# Side-chain swaps in a minibinder against a ChrB domain protein

Our target is a bacterial ChrB C-terminal domain-containing protein.

Target sequence: MKWVTRERPKIDRIACPWLIARFIDDAPEFLYVPAKDVLAVAEAQGAVPYDIPGVELSHVGELCSFDALLAKYKLDAPPLQQLAAIVRGADTSRLDLTPQSAGLYAISLGLSKKFSDDHEMLRYGMVMYDALYAWCESR

Starting binder sequence: PNLAEQIAIYNRHLARLMALYRKWEAGTITKAERSEYYDLMVIAGRDKADIERTRAELRRRGLQQ

Nothing here is measured in a lab: every structure is computed, and every effect is called from a prediction model's assessment of the interface.

## Y37->R and A49->L

We begin with two swaps in the binder's second helix. Y37 rests against target L63, while A49 only grazes target G54, V55 and E56.

The variant ranks worse than the start, which remains our parent sequence. R37 hydrogen-bonds to target Q81, and L49 packs against the loop that alanine grazed, but the first helix gives up some contacts. Losing the ring against L63 may be the cost, though we cannot separate the swaps.

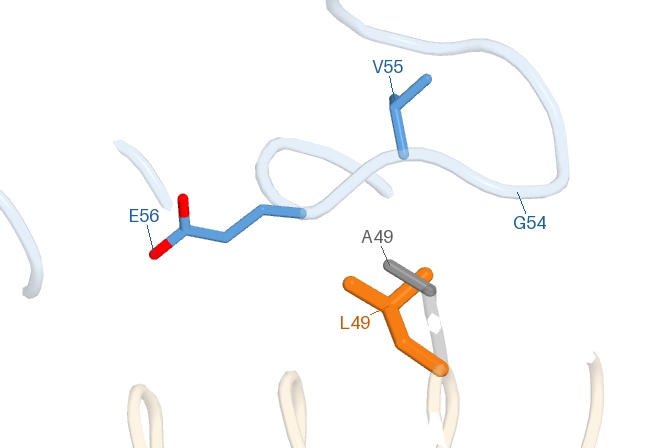
A49->L beside target G54, V55 and E56, with the old side chain gray, the new one orange and target residues blue. Here and below, any dashes link polar atoms that lie close in one sampled model; the text follows the consensus of the predictions, so the two can differ.

## E25->D

Over in the first helix, binder E25 forms a salt bridge with target R94. Aspartate keeps the charge and is one carbon shorter.

This swap is predicted to weaken binding greatly, and the model cannot place the binder reliably. Perhaps the shorter acid falls short of the arginine.

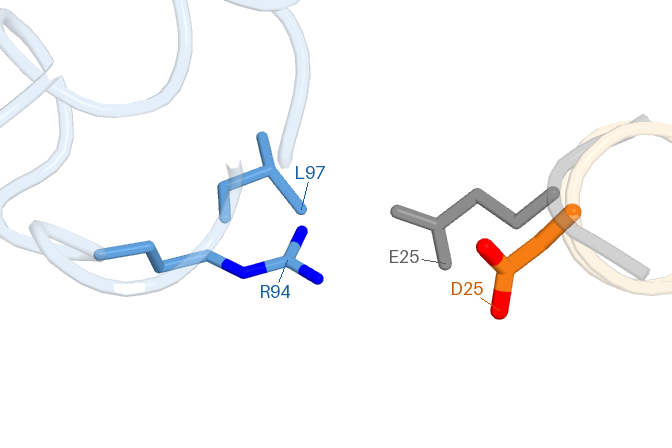
E25->D with target R94 and L97.

## E52->N

Binder E52, in the second helix, lies against target G54. What happens when asparagine removes its charge?

The ranking hardly moves, and we keep the parent sequence. N52 touches the same glycine, so this contact apparently needs no charge.

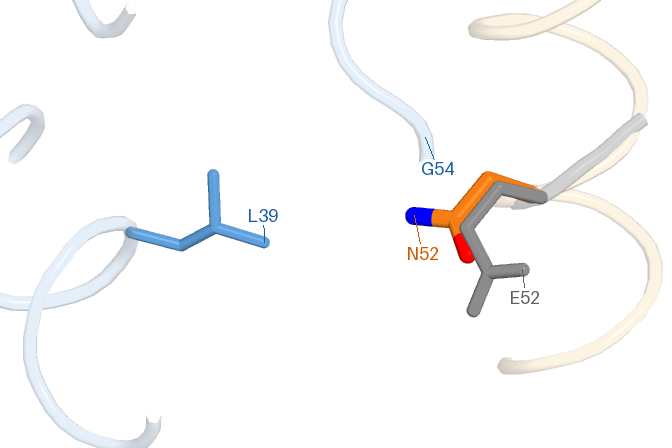
E52->N with target L39 and G54.

## Q64->P

Now look at the binder's tail, where Q64 has no lasting contact with the target.

Proline here is expected to enhance affinity, and it joins the parent sequence. P64 also stays clear of the target. Proline restricts backbone motion, but the contacts do not explain the gain.

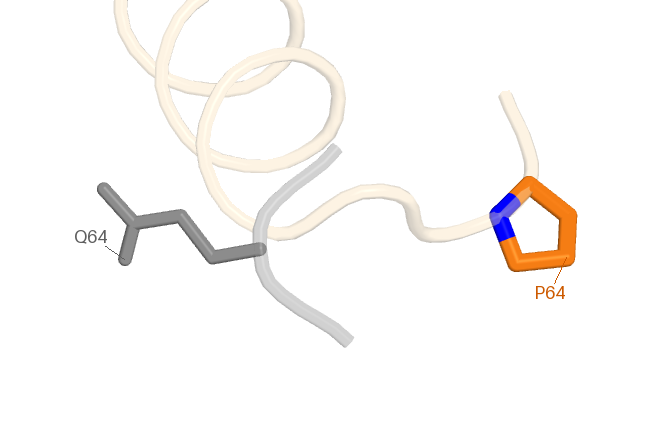
Q64->P, with no target residue near enough to draw.

## L40->V

Binder L40 sits in the second helix, without a steady partner on the target.

Valine ranks better, so we carry it forward. It finds no partner either, but binder Y38 picks up target L70, while binder M41 lets go of target V60 and A68. The smaller side chain may subtly change how the helix sits.

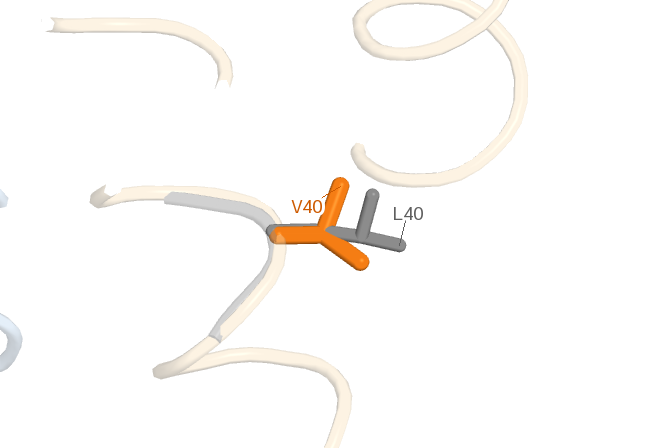
L40->V, with no target residue within drawing range.

## V42->I

Binder V42 leans on A71 and K72 in a target helix. Isoleucine adds a single carbon.

The variant ranks worse than the parent sequence. I42 keeps both partners, but binder Y38 loses packing against target L70 and L75, and binder K48 loses a hydrogen bond to target S58. Other contacts form, yet the added bulk seems to nudge its neighbors unfavorably.

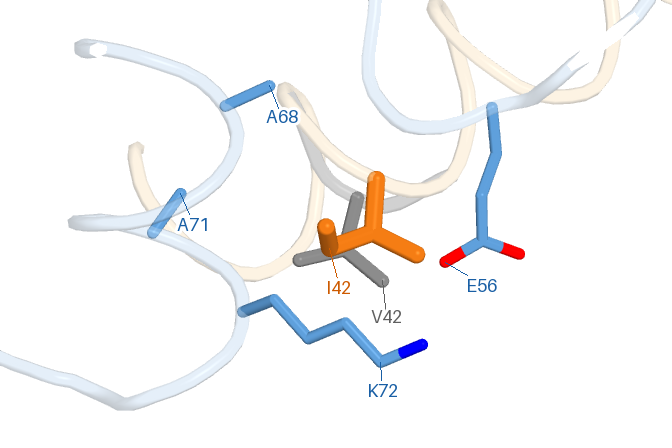
V42->I among target E56, A68, A71 and K72.

## V42->F

We stay with that valine against target A71 and K72, and try an aromatic ring.

Phenylalanine is expected to reduce affinity sharply. It leaves both partners for target E56, and binder Y38 loses its hydrogen bond to the backbone of target L75. Together, the two variants suggest a valine-sized space, with a penalty that grows with bulk.

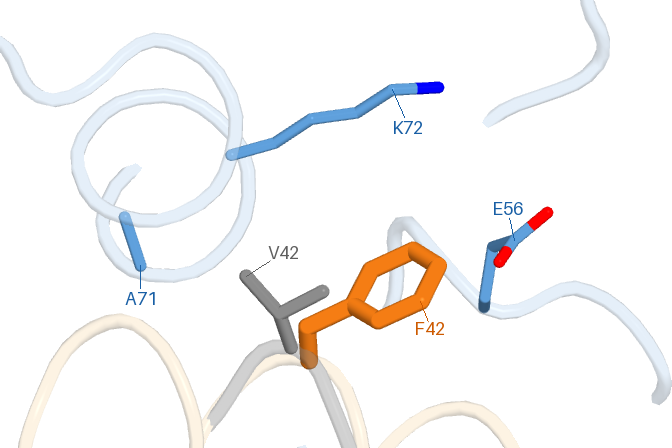
V42->F with target E56, A71 and K72.

## Y38->F and A49->L

Binder Y38 nestles among target L70, A71, K74, L75 and D76, hydrogen-bonding to Q81 and the L75 backbone. Binder A49 just brushes the target loop from G54 to E56.

The pair ranks far worse, and no dependable binding arrangement emerges. Phenylalanine lacks tyrosine's hydroxyl, so lost hydrogen bonds are a natural suspect, but the leucine may share the blame.

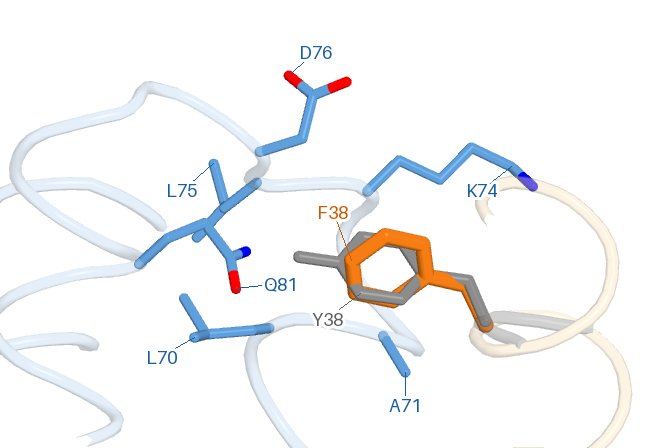
Y38->F among target L70, A71, K74, L75, D76 and Q81.

## L14->M

Back in the first helix, binder L14 touches target V60. Methionine is also hydrophobic, but longer and unbranched.

Predicted binding weakens greatly, leaving the binder's placement uncertain. Leucine's shape may matter for local packing, although this contact alone hardly explains so large an effect.

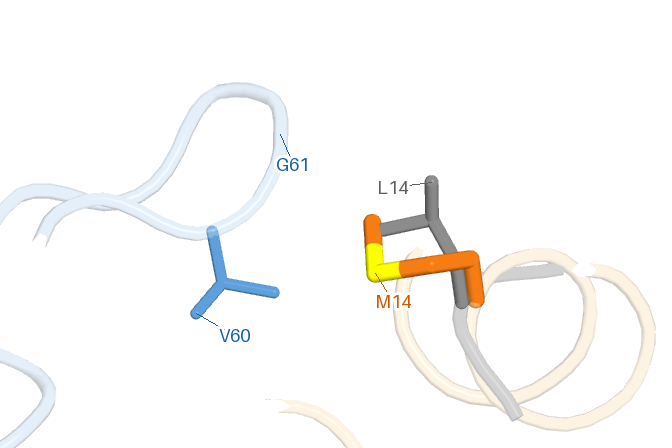
L14->M beside target V60 and G61.

## G45->H and K48->Y

These binder positions lie one helical turn apart. G45 skims target V55, E56 and V60. K48 lies against target V60 and hydrogen-bonds to S58 and the backbone of S58 and H59.

This variant ranks far worse, with no trustworthy complex to inspect. Histidine may crowd the target loop, and tyrosine may fail to replace lysine's hydrogen bonds. Either could be enough.

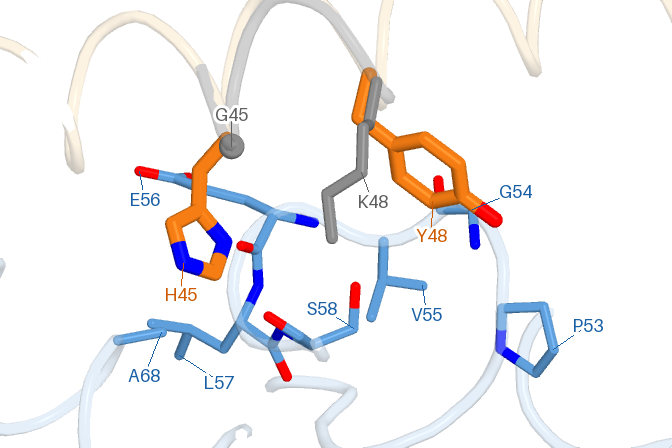
G45->H and K48->Y with target P53 through S58 and A68.

## G45->W

Here we change binder G45 alone, putting the largest side chain where glycine skims target V55, E56 and V60.

Tryptophan is predicted to weaken binding severely, and again the model finds no convincing fit. The helix probably passes too close to the target loop to leave room for a ring.

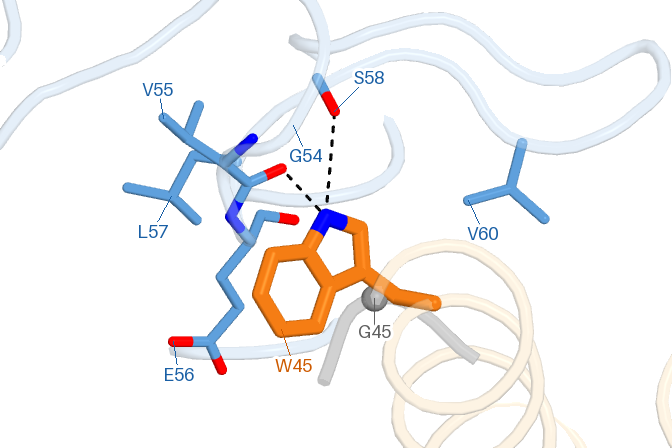
G45->W with target G54 through S58 and V60.

## W24->L and D50->L

Next comes a leucine in each binder helix. W24 contacts target Q81, while D50 has no consistent target partner.

Together they are predicted to strengthen binding, and both enter the parent sequence. Neither leucine holds a target contact, but binder A49 now settles against target G54 and V55, and binder E52 reaches target P53. Meanwhile, binder L14 leaves target V60, and binder K48 loses a hydrogen bond to target S58. Leucine favors helices and may help reseat the binder, though neither swap can claim the credit alone.

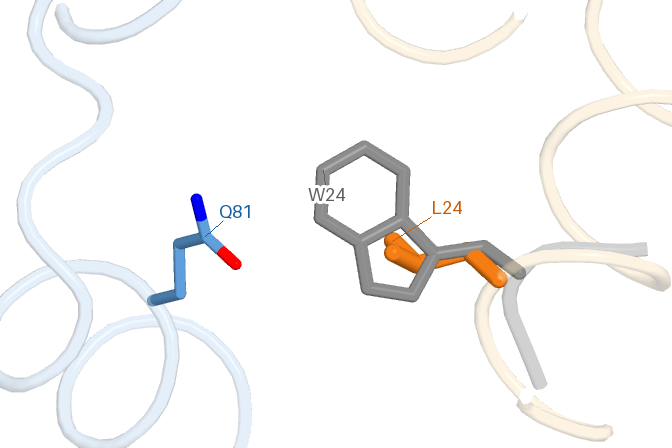
W24->L beside target Q81.

## Y21->I and D39->N

Binder Y21 lies across target E62, L63 and R88 and hydrogen-bonds to R94. On the other helix, binder D39 makes a salt bridge with target K74.

The combination is expected to reduce affinity substantially. I21 retains only target L63, and N39 scarcely reaches K74. Both positions lose a polar interaction, and either loss could contribute.

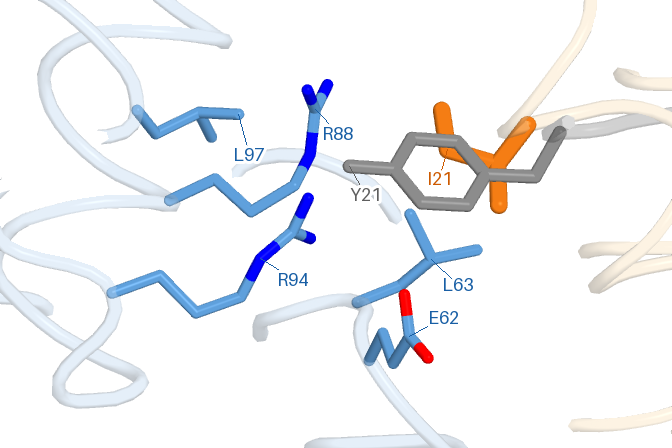
Y21->I with target E62, L63, R88, R94 and L97.

## Y38->Q

We return to binder Y38, still surrounded by target L70, A71, K74, L75 and D76, and still bonded to the L75 backbone.

Glutamine ranks far worse, and its contacts cannot be read with confidence. It can hydrogen-bond, but lacks the ring's reach and surface. Alongside the phenylalanine variant, this suggests a site suited to ring and hydroxyl together.

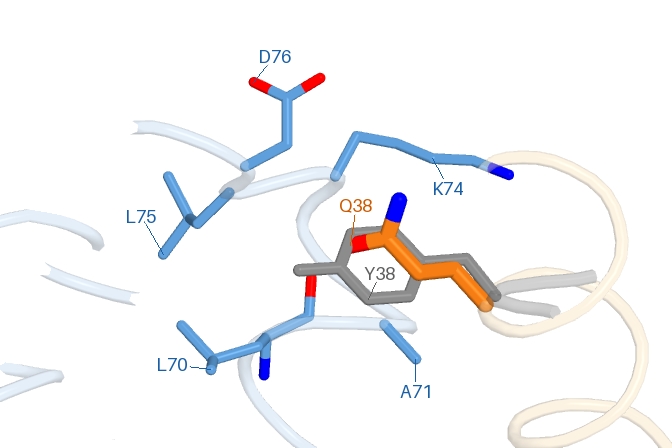
Y38->Q among target L70, A71, K74, L75 and D76.

## R46->F

Binder R46, in the second helix, lies along target E56 and forms a salt bridge with it.

With phenylalanine, expected affinity drops steeply, and the model settles on no clear placement. The likely reason is that a nonpolar ring offers the glutamate no complementary charge.

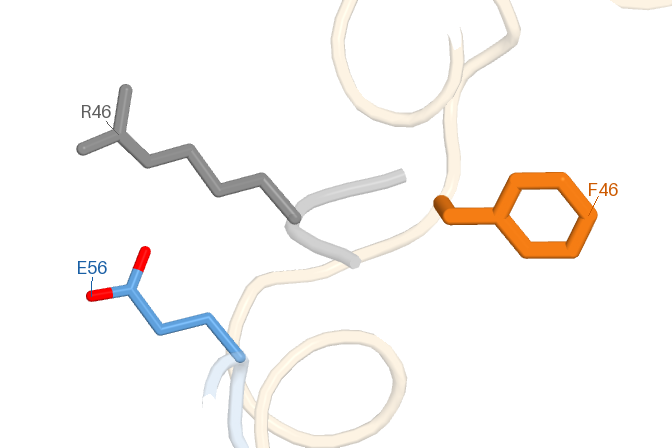
R46->F beside target E56.

## A49->M

In the current parent sequence, binder A49 sits against target G54 and V55. We lengthen it to methionine.

Predicted binding is essentially unchanged, so alanine stays. M49 keeps both partners and adds target E56. There seems to be room for a flexible chain here, but little reward for filling it.

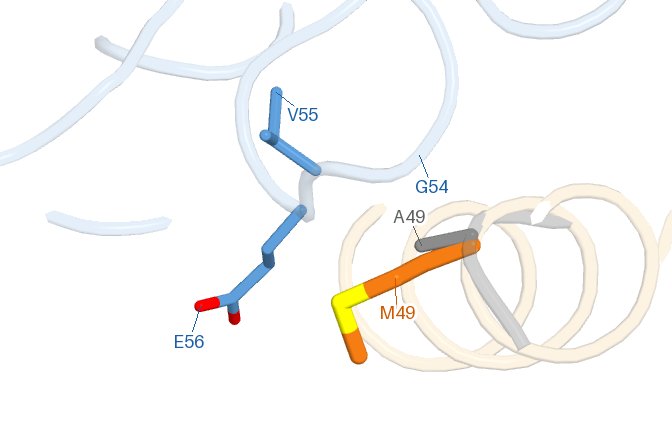
A49->M with target G54, V55 and E56.

## M41->F

Binder M41, in the second helix, packs against target L63, D67 and A71.

Phenylalanine ranks about level with the parent sequence and is not carried forward. Its ring keeps those contacts and adds target V60 and A68, while binder Y21 slips off target E62. This patch appears to accept either hydrophobic shape, and extra contacts need not mean a better ranking.

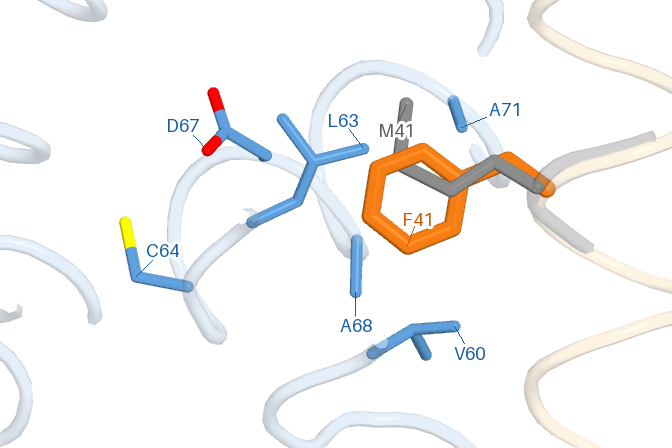
M41->F among target V60, L63, C64, D67, A68 and A71.

## What this target wants from a binder

The best design carries W24->L, L40->V, D50->L and Q64->P, and it ranks far better than the start, with a confidently predicted interface.

Final binder sequence: PNLAEQIAIYNRHLARLMALYRKLEAGTITKAERSEYYDVMVIAGRDKALIERTRAELRRRGLPQ

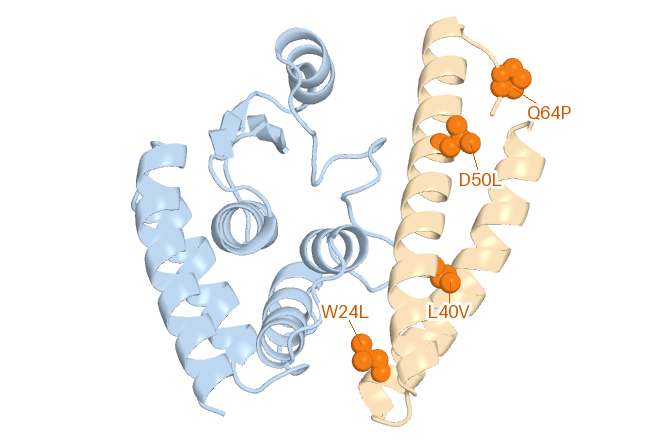
The final complex, with the target pale blue, the binder pale orange and side chains that differ from the start as orange spheres.

So what do the predictions favor? They favor tyrosines at binder positions 21 and 38, each combining packing with a hydrogen bond, to target R94 and the L75 backbone respectively. Binder L17, M18, Y37 and M41 provide hydrophobic cover for target L63, with phenylalanine tolerated at 41.

They also favor complementary polar groups, most clearly binder R46 against target E56. Binder D39 pairs with target K74, and binder K48 bonds to the target H59 backbone, though both are tested only in double swaps.

They disfavor added bulk at binder V42 and G45, whereas position 49 accepts alanine or methionine. Even the mild-looking L14->M and E25->D are best avoided, although the final model retains neither L14's target contact nor E25's salt bridge.

Finally, notice that none of the retained new side chains steadily touches the target. The predictions favor preserving the central contacts while adjusting the scaffold around them.